# Fitting a helical minibinder to an mRNA interferase

The starting design was a 70-residue minibinder whose two helices, joined by a loop, lay against an mRNA interferase from Lactobacillaceae. All structures and outcomes here were computed, and none was measured in an experiment.

Target sequence: MAMYAKQGQIGWMNLSPTVGHEQGRRRPVLIVSNNYFNQHNGGMVKVVPITTNEKEFPLHIELPDDLPIEGKVLLEHERSIDIVSRKFEVICEVPDDYMKKIVHLMKLTY

Starting binder: SEEEEARDAIYWKRFFLRQLRRVARRYRRRYGPDYFDSADSWEALERVYDDATNLAEREWRRYRRRRRAQ

Predicted starting complex, target first:
């Protein structure tokens, strides 16, 4: 069964790639790339990291309240990752209206 | 307004990217031109991003002061 990564998923990502190794340090990320890209790019997806830093900047957007994780997504910190080597592990999905807001904000600078 | 939101996002990202370029050059000068090529560098990039954010905050605060004065 191929591993699926979908736009709007929040999950754990290992900071170092591993092949059958023990779990290292992990960082939460939100998948922002669309699903056609995710399915046709060999396991590479685009993510933004999630932080608990309280400072307010235009592209640092608070997560919705009722998720199992808290923090802000950092839209200008977008990076590509390989979901297999980073052992991406889904925590939850953001609501569709939140994801539409994130896409809108990202488009302001693309 | 949506126009102001877009302007703020554009200027913030502009400040961040400017500082990101400067910080990356500083890391390469200090640690070598291959610093970002070796191994998995997520943590190295995370440090660079954090440094760039802290430096860009200075430009951002100046920009916000000008906007409030108008």
């Amino acid at each position: 069964m191929a591993m699926y990564a979908k736009q709007g998923q929040i999950g754990w990502m290992n900071l170092s790639p591993t092949v059958g190794h023990e779990q290292g340090r992990r960082r939460p990320v939100l998948i922002v790339s669309n699903n056609y890209f995710n399915q046709h790019n060999g396991g590479m997806v685009k993510v933004v990291p999630i932080t608990t830093n309280e400072k307010e900047f235009p592209l640092h957007i608070e997560l919705p309240d009722d998720l199992p994780i808290e923090g802000k997504v950092l839209l200008e910190h977008e990076r590509s990752i390989d979901i297999v080597s980073r052992k991406f592990e889904v925590i939850c999905e953001v609501p569709d209206d939140y994801m539409k807001k994130i896409v809108h904000l990202m488009k302001l600078t693309y | 307004s949506e126009e102001e939101e877009a302007r703020d996002a554009i200027y913030w990202k502009r400040f961040f990217l400017r500082q990101l370029r400067r910080v990356a050059r500083r890391y390469r000068r200090r640690y070598g031109p291959d610093y970002f090529d070796s191994a998995d560098s997520w943590e190295a990039l995370e440090r660079v991003y954090d440094d760039a954010t802290n430096l860009a905050e200075r430009e951002w605060r100046r920009y916000r002061r000008r906007r409030r004065a108008q």

The binder's first helix ran from the target's H104, L105, L108 and T109 toward its F57, P58 and L59 loop, where binder W12 sat. Nearby, binder F16 rested on target E76 and H77. On the second helix, W42 nestled among target M13, L15, R79 and I81, while E43, E46 and E57 formed salt bridges with target R25, R27 and K55, respectively.

Each step mutated the running best, initially this design, and was compared with it. A mutation was carried forward only if the step came out ahead.

## The second helix and the tip of the first

In step 1, the predicted effect of Y49→M on binding was strongly unfavorable. The tyrosine, midway along the second helix, had lain against target H77 and R79. With methionine, the binder could not be placed reliably. A flexible, nonpolar chain may have been a poor match for these polar neighbors.

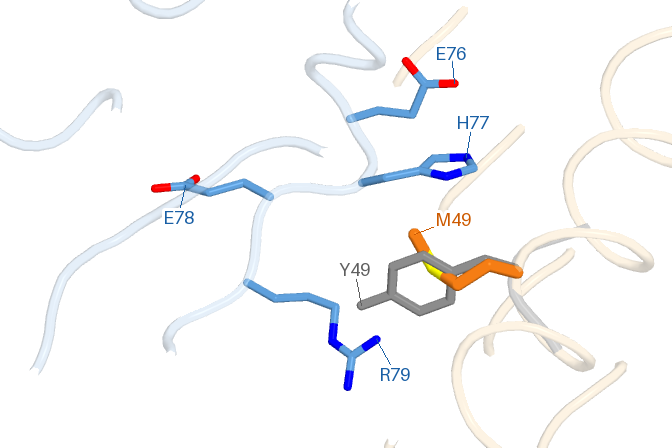
Y49→M overlaid on the earlier pose near target H77 and R79, with the old side chain gray, the new one orange and target residues blue. Each close-up shows one of several predicted models, with close polar atoms joined by dashes; the text counts only contacts that most of the models share.

Step 2, E5→R/E57→V, likely made a far looser binder. E5, on the first helix, had touched target L105, and E57 had rested on target F57 while pairing with K55. No dependable pose emerged. Valine cannot form that salt bridge and is a poor helix former, but the charge reversal at position 5 could also have contributed.

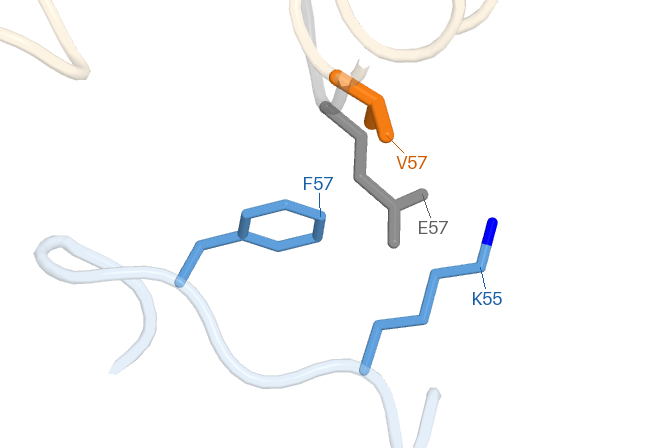
E57→V beside target K55 and F57.

Following E2→D/E57→L in step 3, the binder was predicted to bind much more weakly. The shorter D2 gave up the hydrogen bond and packing that E2 had made with target H104. Leucine at 57 still touched target F57 but lost K55, having no charge to offer the lysine.

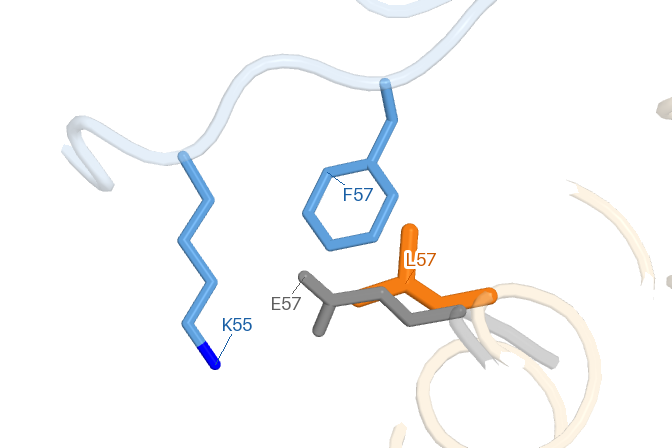
E57→L beside target K55 and F57.

With E2→D alone in step 4, modelled recognition of the target was essentially intact. Position 2 again let go of target H104, so that contact appeared dispensable. This pointed to E57→L, and plausibly the missing salt bridge, as the main cost in step 3. The starting design remained the running best.

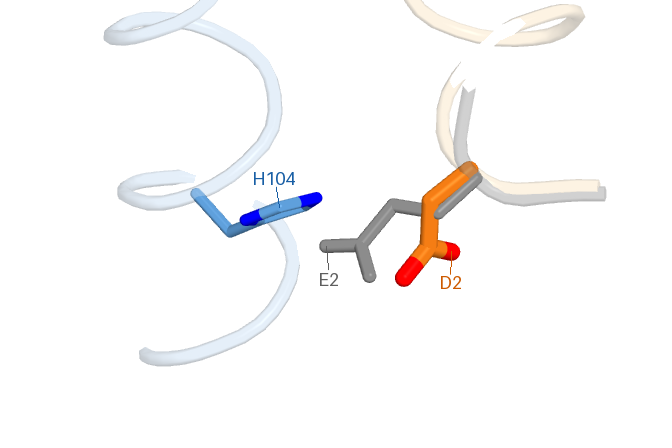
E2→D near target H104.

## Around the target's arginines and loops

Given I10→F/E46→D in step 5, binding was expected to diminish. On the first helix, I10 had grazed target L108 and T109, and phenylalanine only brushed T109. D46 kept the salt bridge to target R27 and added one to R79, while binder W42 reached target R86. However, the binder's E2, A6 and L45 lost packing on target H104, L108 and R79, respectively. Those losses may have outweighed the gains, though neither mutation could be singled out.

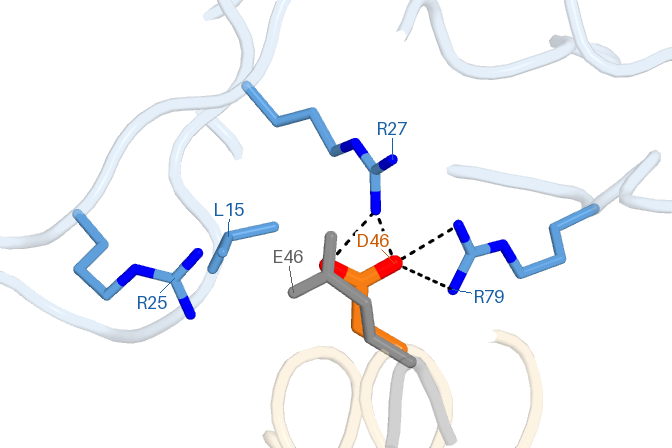
E46→D among target L15, R25, R27 and R79.

For W12→V/Y49→H in step 6, the computed effect on binding was strongly unfavorable, with no trustworthy pose. The tryptophan had covered target F57, P58 and L59 and hydrogen-bonded to E76. Valine is much smaller and has no side-chain donor, which suggested a cause, but the tyrosine against target H77 and R79 had changed too.

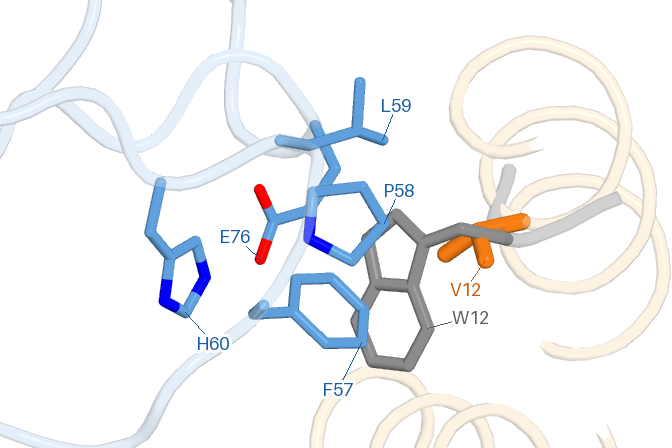
W12→V beside target F57, P58, L59 and E76.

Step 7, F16→K, likely loosened binding a great deal. The phenylalanine had packed against target E76 and H77, and the lysine variant found no convincing placement. A positive charge might seem a natural partner for E76, but the result suggested that the flat, nonpolar ring was more useful there.

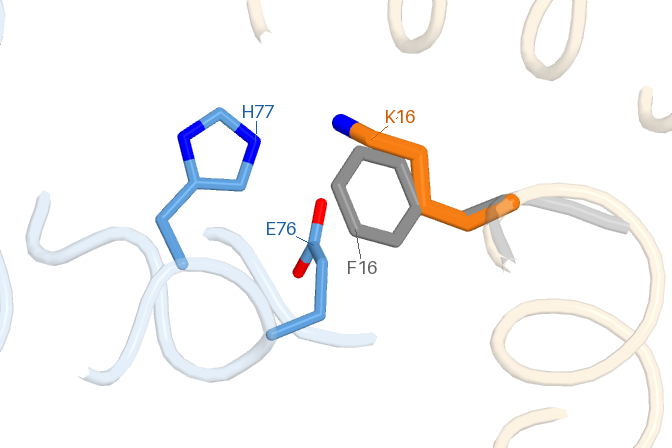
F16→K overlaid on the earlier pose beside target E76 and H77.

After D8→E/E46→M in step 8, the binder was expected to hold the target more weakly. The longer E8, on the first helix, packed on target P58, which aspartate had only skimmed. M46 lay against target R27 but could not pair with its charge. Binder E2 and L45 also lost their packing on target H104 and R79. The missing salt bridge was a plausible cause, though it was not isolated.

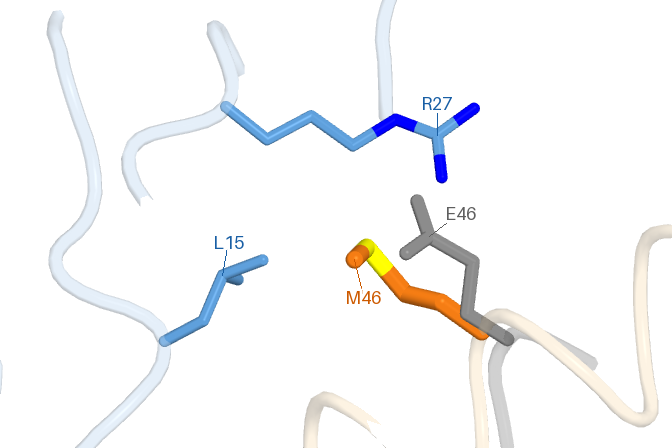
E46→M near target L15 and R27.

In step 9, with I10→L/F16→Y, predicted recognition was far poorer. Locally, little changed: L10 still grazed target L108 and T109, and Y16 still lay on E76 and H77. Elsewhere, binder W42 gained a backbone hydrogen bond to target L15 and packing on R27, and binder N54 bonded to target K55. But binder A9 and W12 came off target L59, and W12 lost its hydrogen bond to E76. Two conservative swaps had apparently unsettled the first helix.

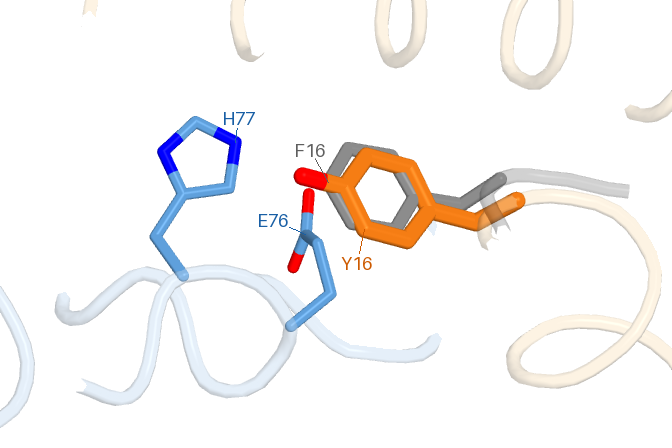
F16→Y against target E76 and H77.

Given D40→Q/E43→K in step 10, much diminished binding was expected, and the pose became uncertain. D40, in the binder's loop, had touched target P17, while E43 had packed on L15 and paired with R25. Lysine there would put a positive charge near an arginine, a possible source of repulsion, although the loop mutation may have shared the blame.

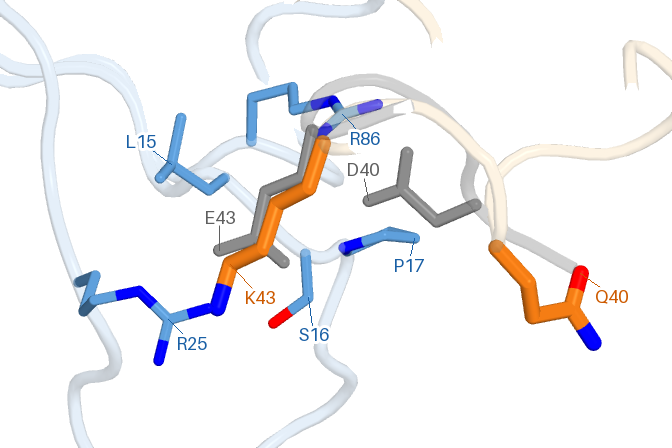
D40→Q/E43→K overlaid on the earlier pose near target L15, P17, R25 and R86.

The predicted effect of E46→A in step 11 was strongly unfavorable. Alanine made no lasting contact in place of the salt bridge to target R27, and the binder shifted. Its E2, K13 and W42 lost packing on target H104, L59 and M13, respectively. This single mutation suggested that the glutamate helped hold both helices in their starting position.

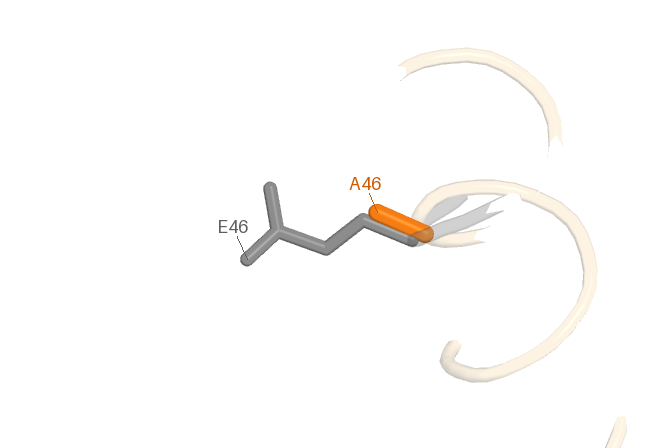
E46→A with the old binder overlaid on the new pose, and no target residue close enough to be drawn.

## Near the target's C-terminal helix

Step 12, A6→P/E46→P, likely left binding neither tighter nor looser. The binder, however, adopted a different pose. Position 6 no longer touched target L108, and P46 packed on target K101 and L105, away from R27. Prolines tend to distort helices, so this probably reflected another way of docking and said little about tolerance in the original pose. It was not carried forward.

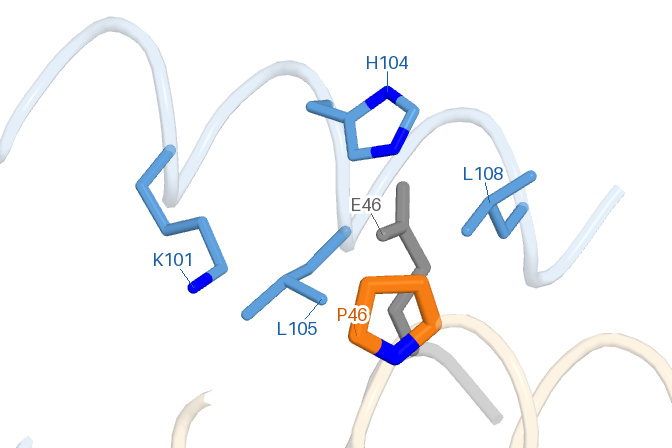
A6→P/E46→P, showing position 46 near target K101, H104, L105 and L108, with the old binder overlaid on the new pose.

Following E2→L in step 13, the binder was computed to bind about as strongly as before. Leucine, like aspartate, made no persistent contact with target H104, supporting the idea that this tip of the helix contributed little. The running best was unchanged.

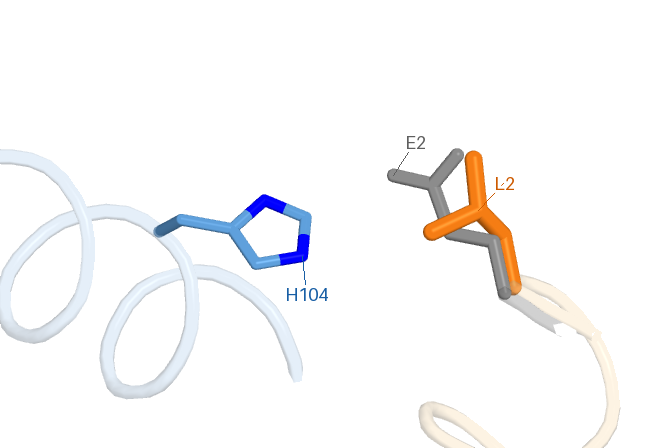
E2→L near target H104.

## The second helix beside the target's H77 and R79

In the L45→Q variant of step 14, predicted recognition was better. Glutamine packed on target R79 as leucine had, while binder E2 and A9 lost packing on target H104 and L108. A polar amide may suit the surroundings of an arginine better than a purely greasy side chain, but the contacts did not explain the gain. This became the running best.

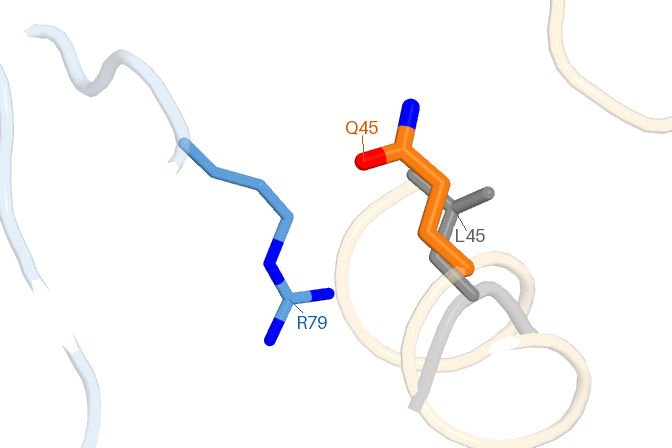
L45→Q beside target R79.

Given Y49→N/T53→E in step 15, binding was expected to improve. The smaller N49 kept target H77 but released R79. E53 exchanged threonine's hydrogen bond to H77 for packing on target F57, despite approaching the like charge of E76. Binder S41 also gained a hydrogen bond to target R86.

Position 49 thus did not need a ring in this setting, and asparagine's small polar group may have fitted where methionine had not. Neither mutation could take the credit alone. Both joined Q45 in the running best.

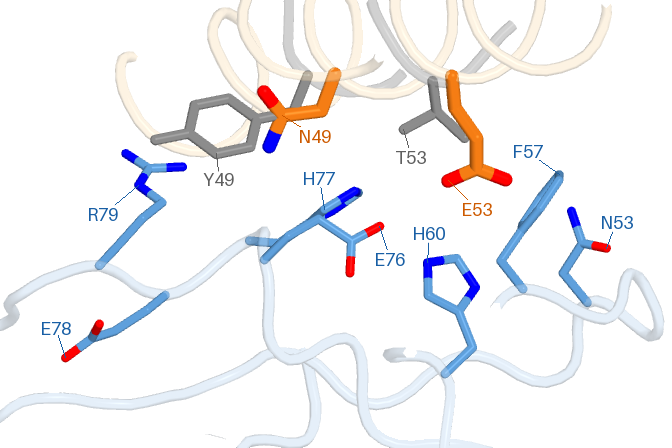
Y49→N/T53→E among target F57, E76, H77 and R79.

## The binder's loop and outer helical positions

The modelled effect of Y35→K/A39→P in step 16 was unfavorable. Both lay in the binder's loop, where position 35 made no stable contact before or after. A39 had skimmed target L15, S16 and P17, whereas P39 formed a backbone hydrogen bond to target R86. Binder E46 gained packing on target R27, but S41 lost its bond to R86 and W42 lost target P49. A reshaped loop may have disturbed the start of the second helix.

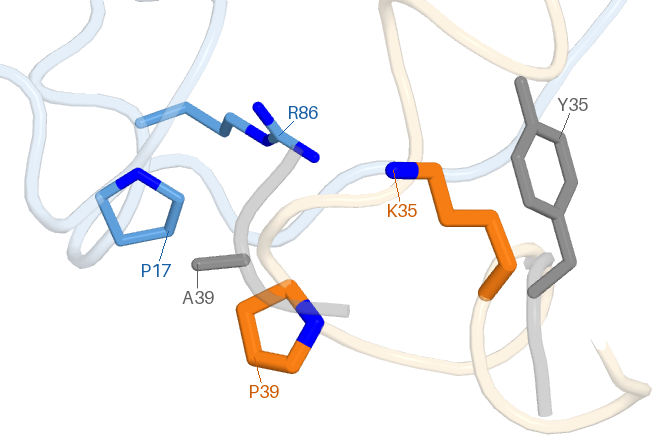
Y35→K/A39→P near target P17 and R86, with the old binder overlaid on the new pose.

Step 17, R58→P/R67→L, likely produced a much looser binder. Neither position, both late in the second helix, made steady contact before or after. Binder I10, F16 and E53 gained packing on target L108, F57 and K55, respectively, but A9 and W12 lost target L59, and W12 lost its hydrogen bond to E76. Proline may have bent the helix and moved its neighbor, though R67→L was not tested separately.

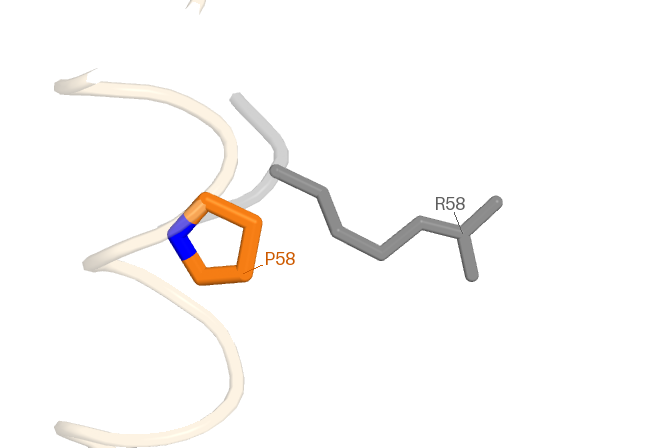
R58→P, with no target residue close enough to be drawn.

## The face of the first helix

After E2→W/I10→Y in step 18, binding was predicted to weaken. Both positions had barely reached the target. Now W2 packed on and hydrogen-bonded to target H104, and Y10 packed on T109. Meanwhile, binder S41 lost target R86 and W42 lost target P49. Extra bulk at the edge may have come at the expense of the fit around W42.

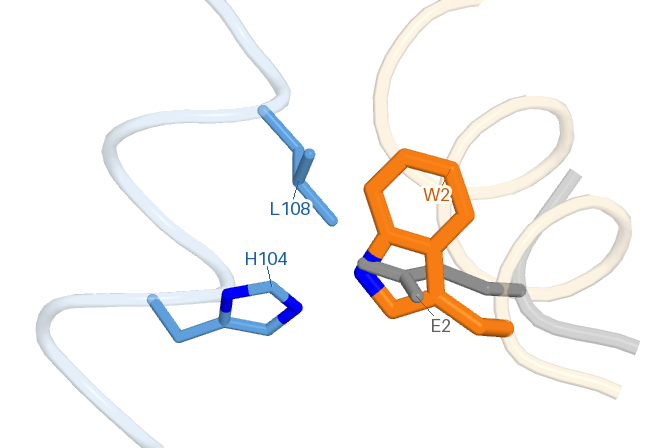
E2→W near target H104 and L108.

With E2→D/F16→A in step 19, computed recognition was far poorer. D2 lost its faint touch on target H104, and A16 contacted target F57 and E76 but no longer H77. Binder E53 picked up H77, while W12 lost target L59, S41 lost R86 and W42 lost V29. Since E2→D had been neutral in the starting design, removing the phenylalanine ring was the likelier cause.

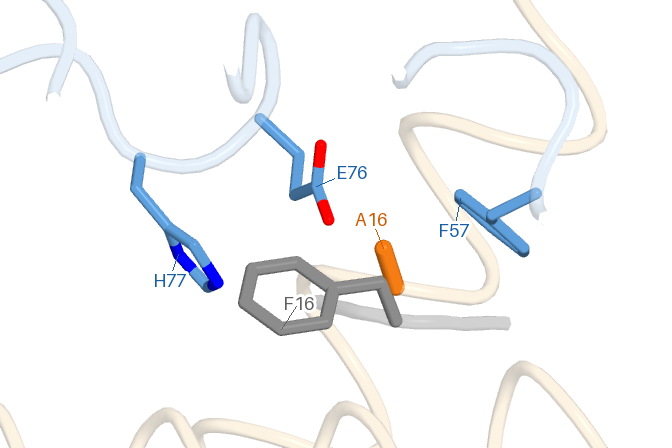
F16→A beside target F57, E76 and H77.

## The complete interface

The best design overall came from step 15 and carried L45→Q/Y49→N/T53→E. It had a confidently modelled interface and was predicted to bind better than the starting design.

Final binder: SEEEEARDAIYWKRFFLRQLRRVARRYRRRYGPDYFDSADSWEAQERVNDDAENLAEREWRRYRRRRRAQ

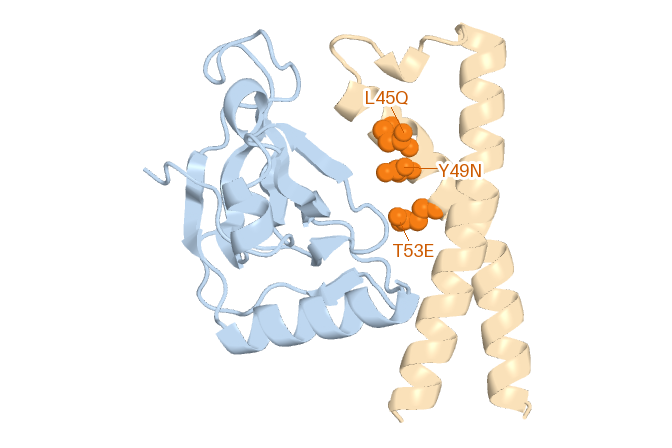
The whole final complex, with the target pale blue, the binder pale orange and side chains that differ from the start as orange spheres.

The predictions favored a binder resting on large aromatic side chains. Its W12 covered target F57, P58 and L59 and hydrogen-bonded to E76, and its F16 lay on E76 and H77. Every variant replacing either was predicted to bind far worse, though only F16→K was tested alone. Binder W42, never mutated, filled the patch formed by target M13, L15, V29, V47, P49, R79 and I81.

Around those rings, the predictions favored glutamates at binder positions 43, 46 and 57, facing target R25, R27 and K55. The evidence was most direct for E46 and weakest for E43. Beside target R79 and H77, they favored polar side chains: glutamine at 45, and asparagine at 49 together with glutamate at 53. Position 2 tolerated both aspartate and leucine.

In this pose, the predictions argued against removing or reversing those negative charges, replacing F16, or adding bulk at the edges just to gain contacts. Proline in the loop or late in the second helix also warranted caution. New contacts repeatedly failed to pay off when the packing around W12 or W42 slipped.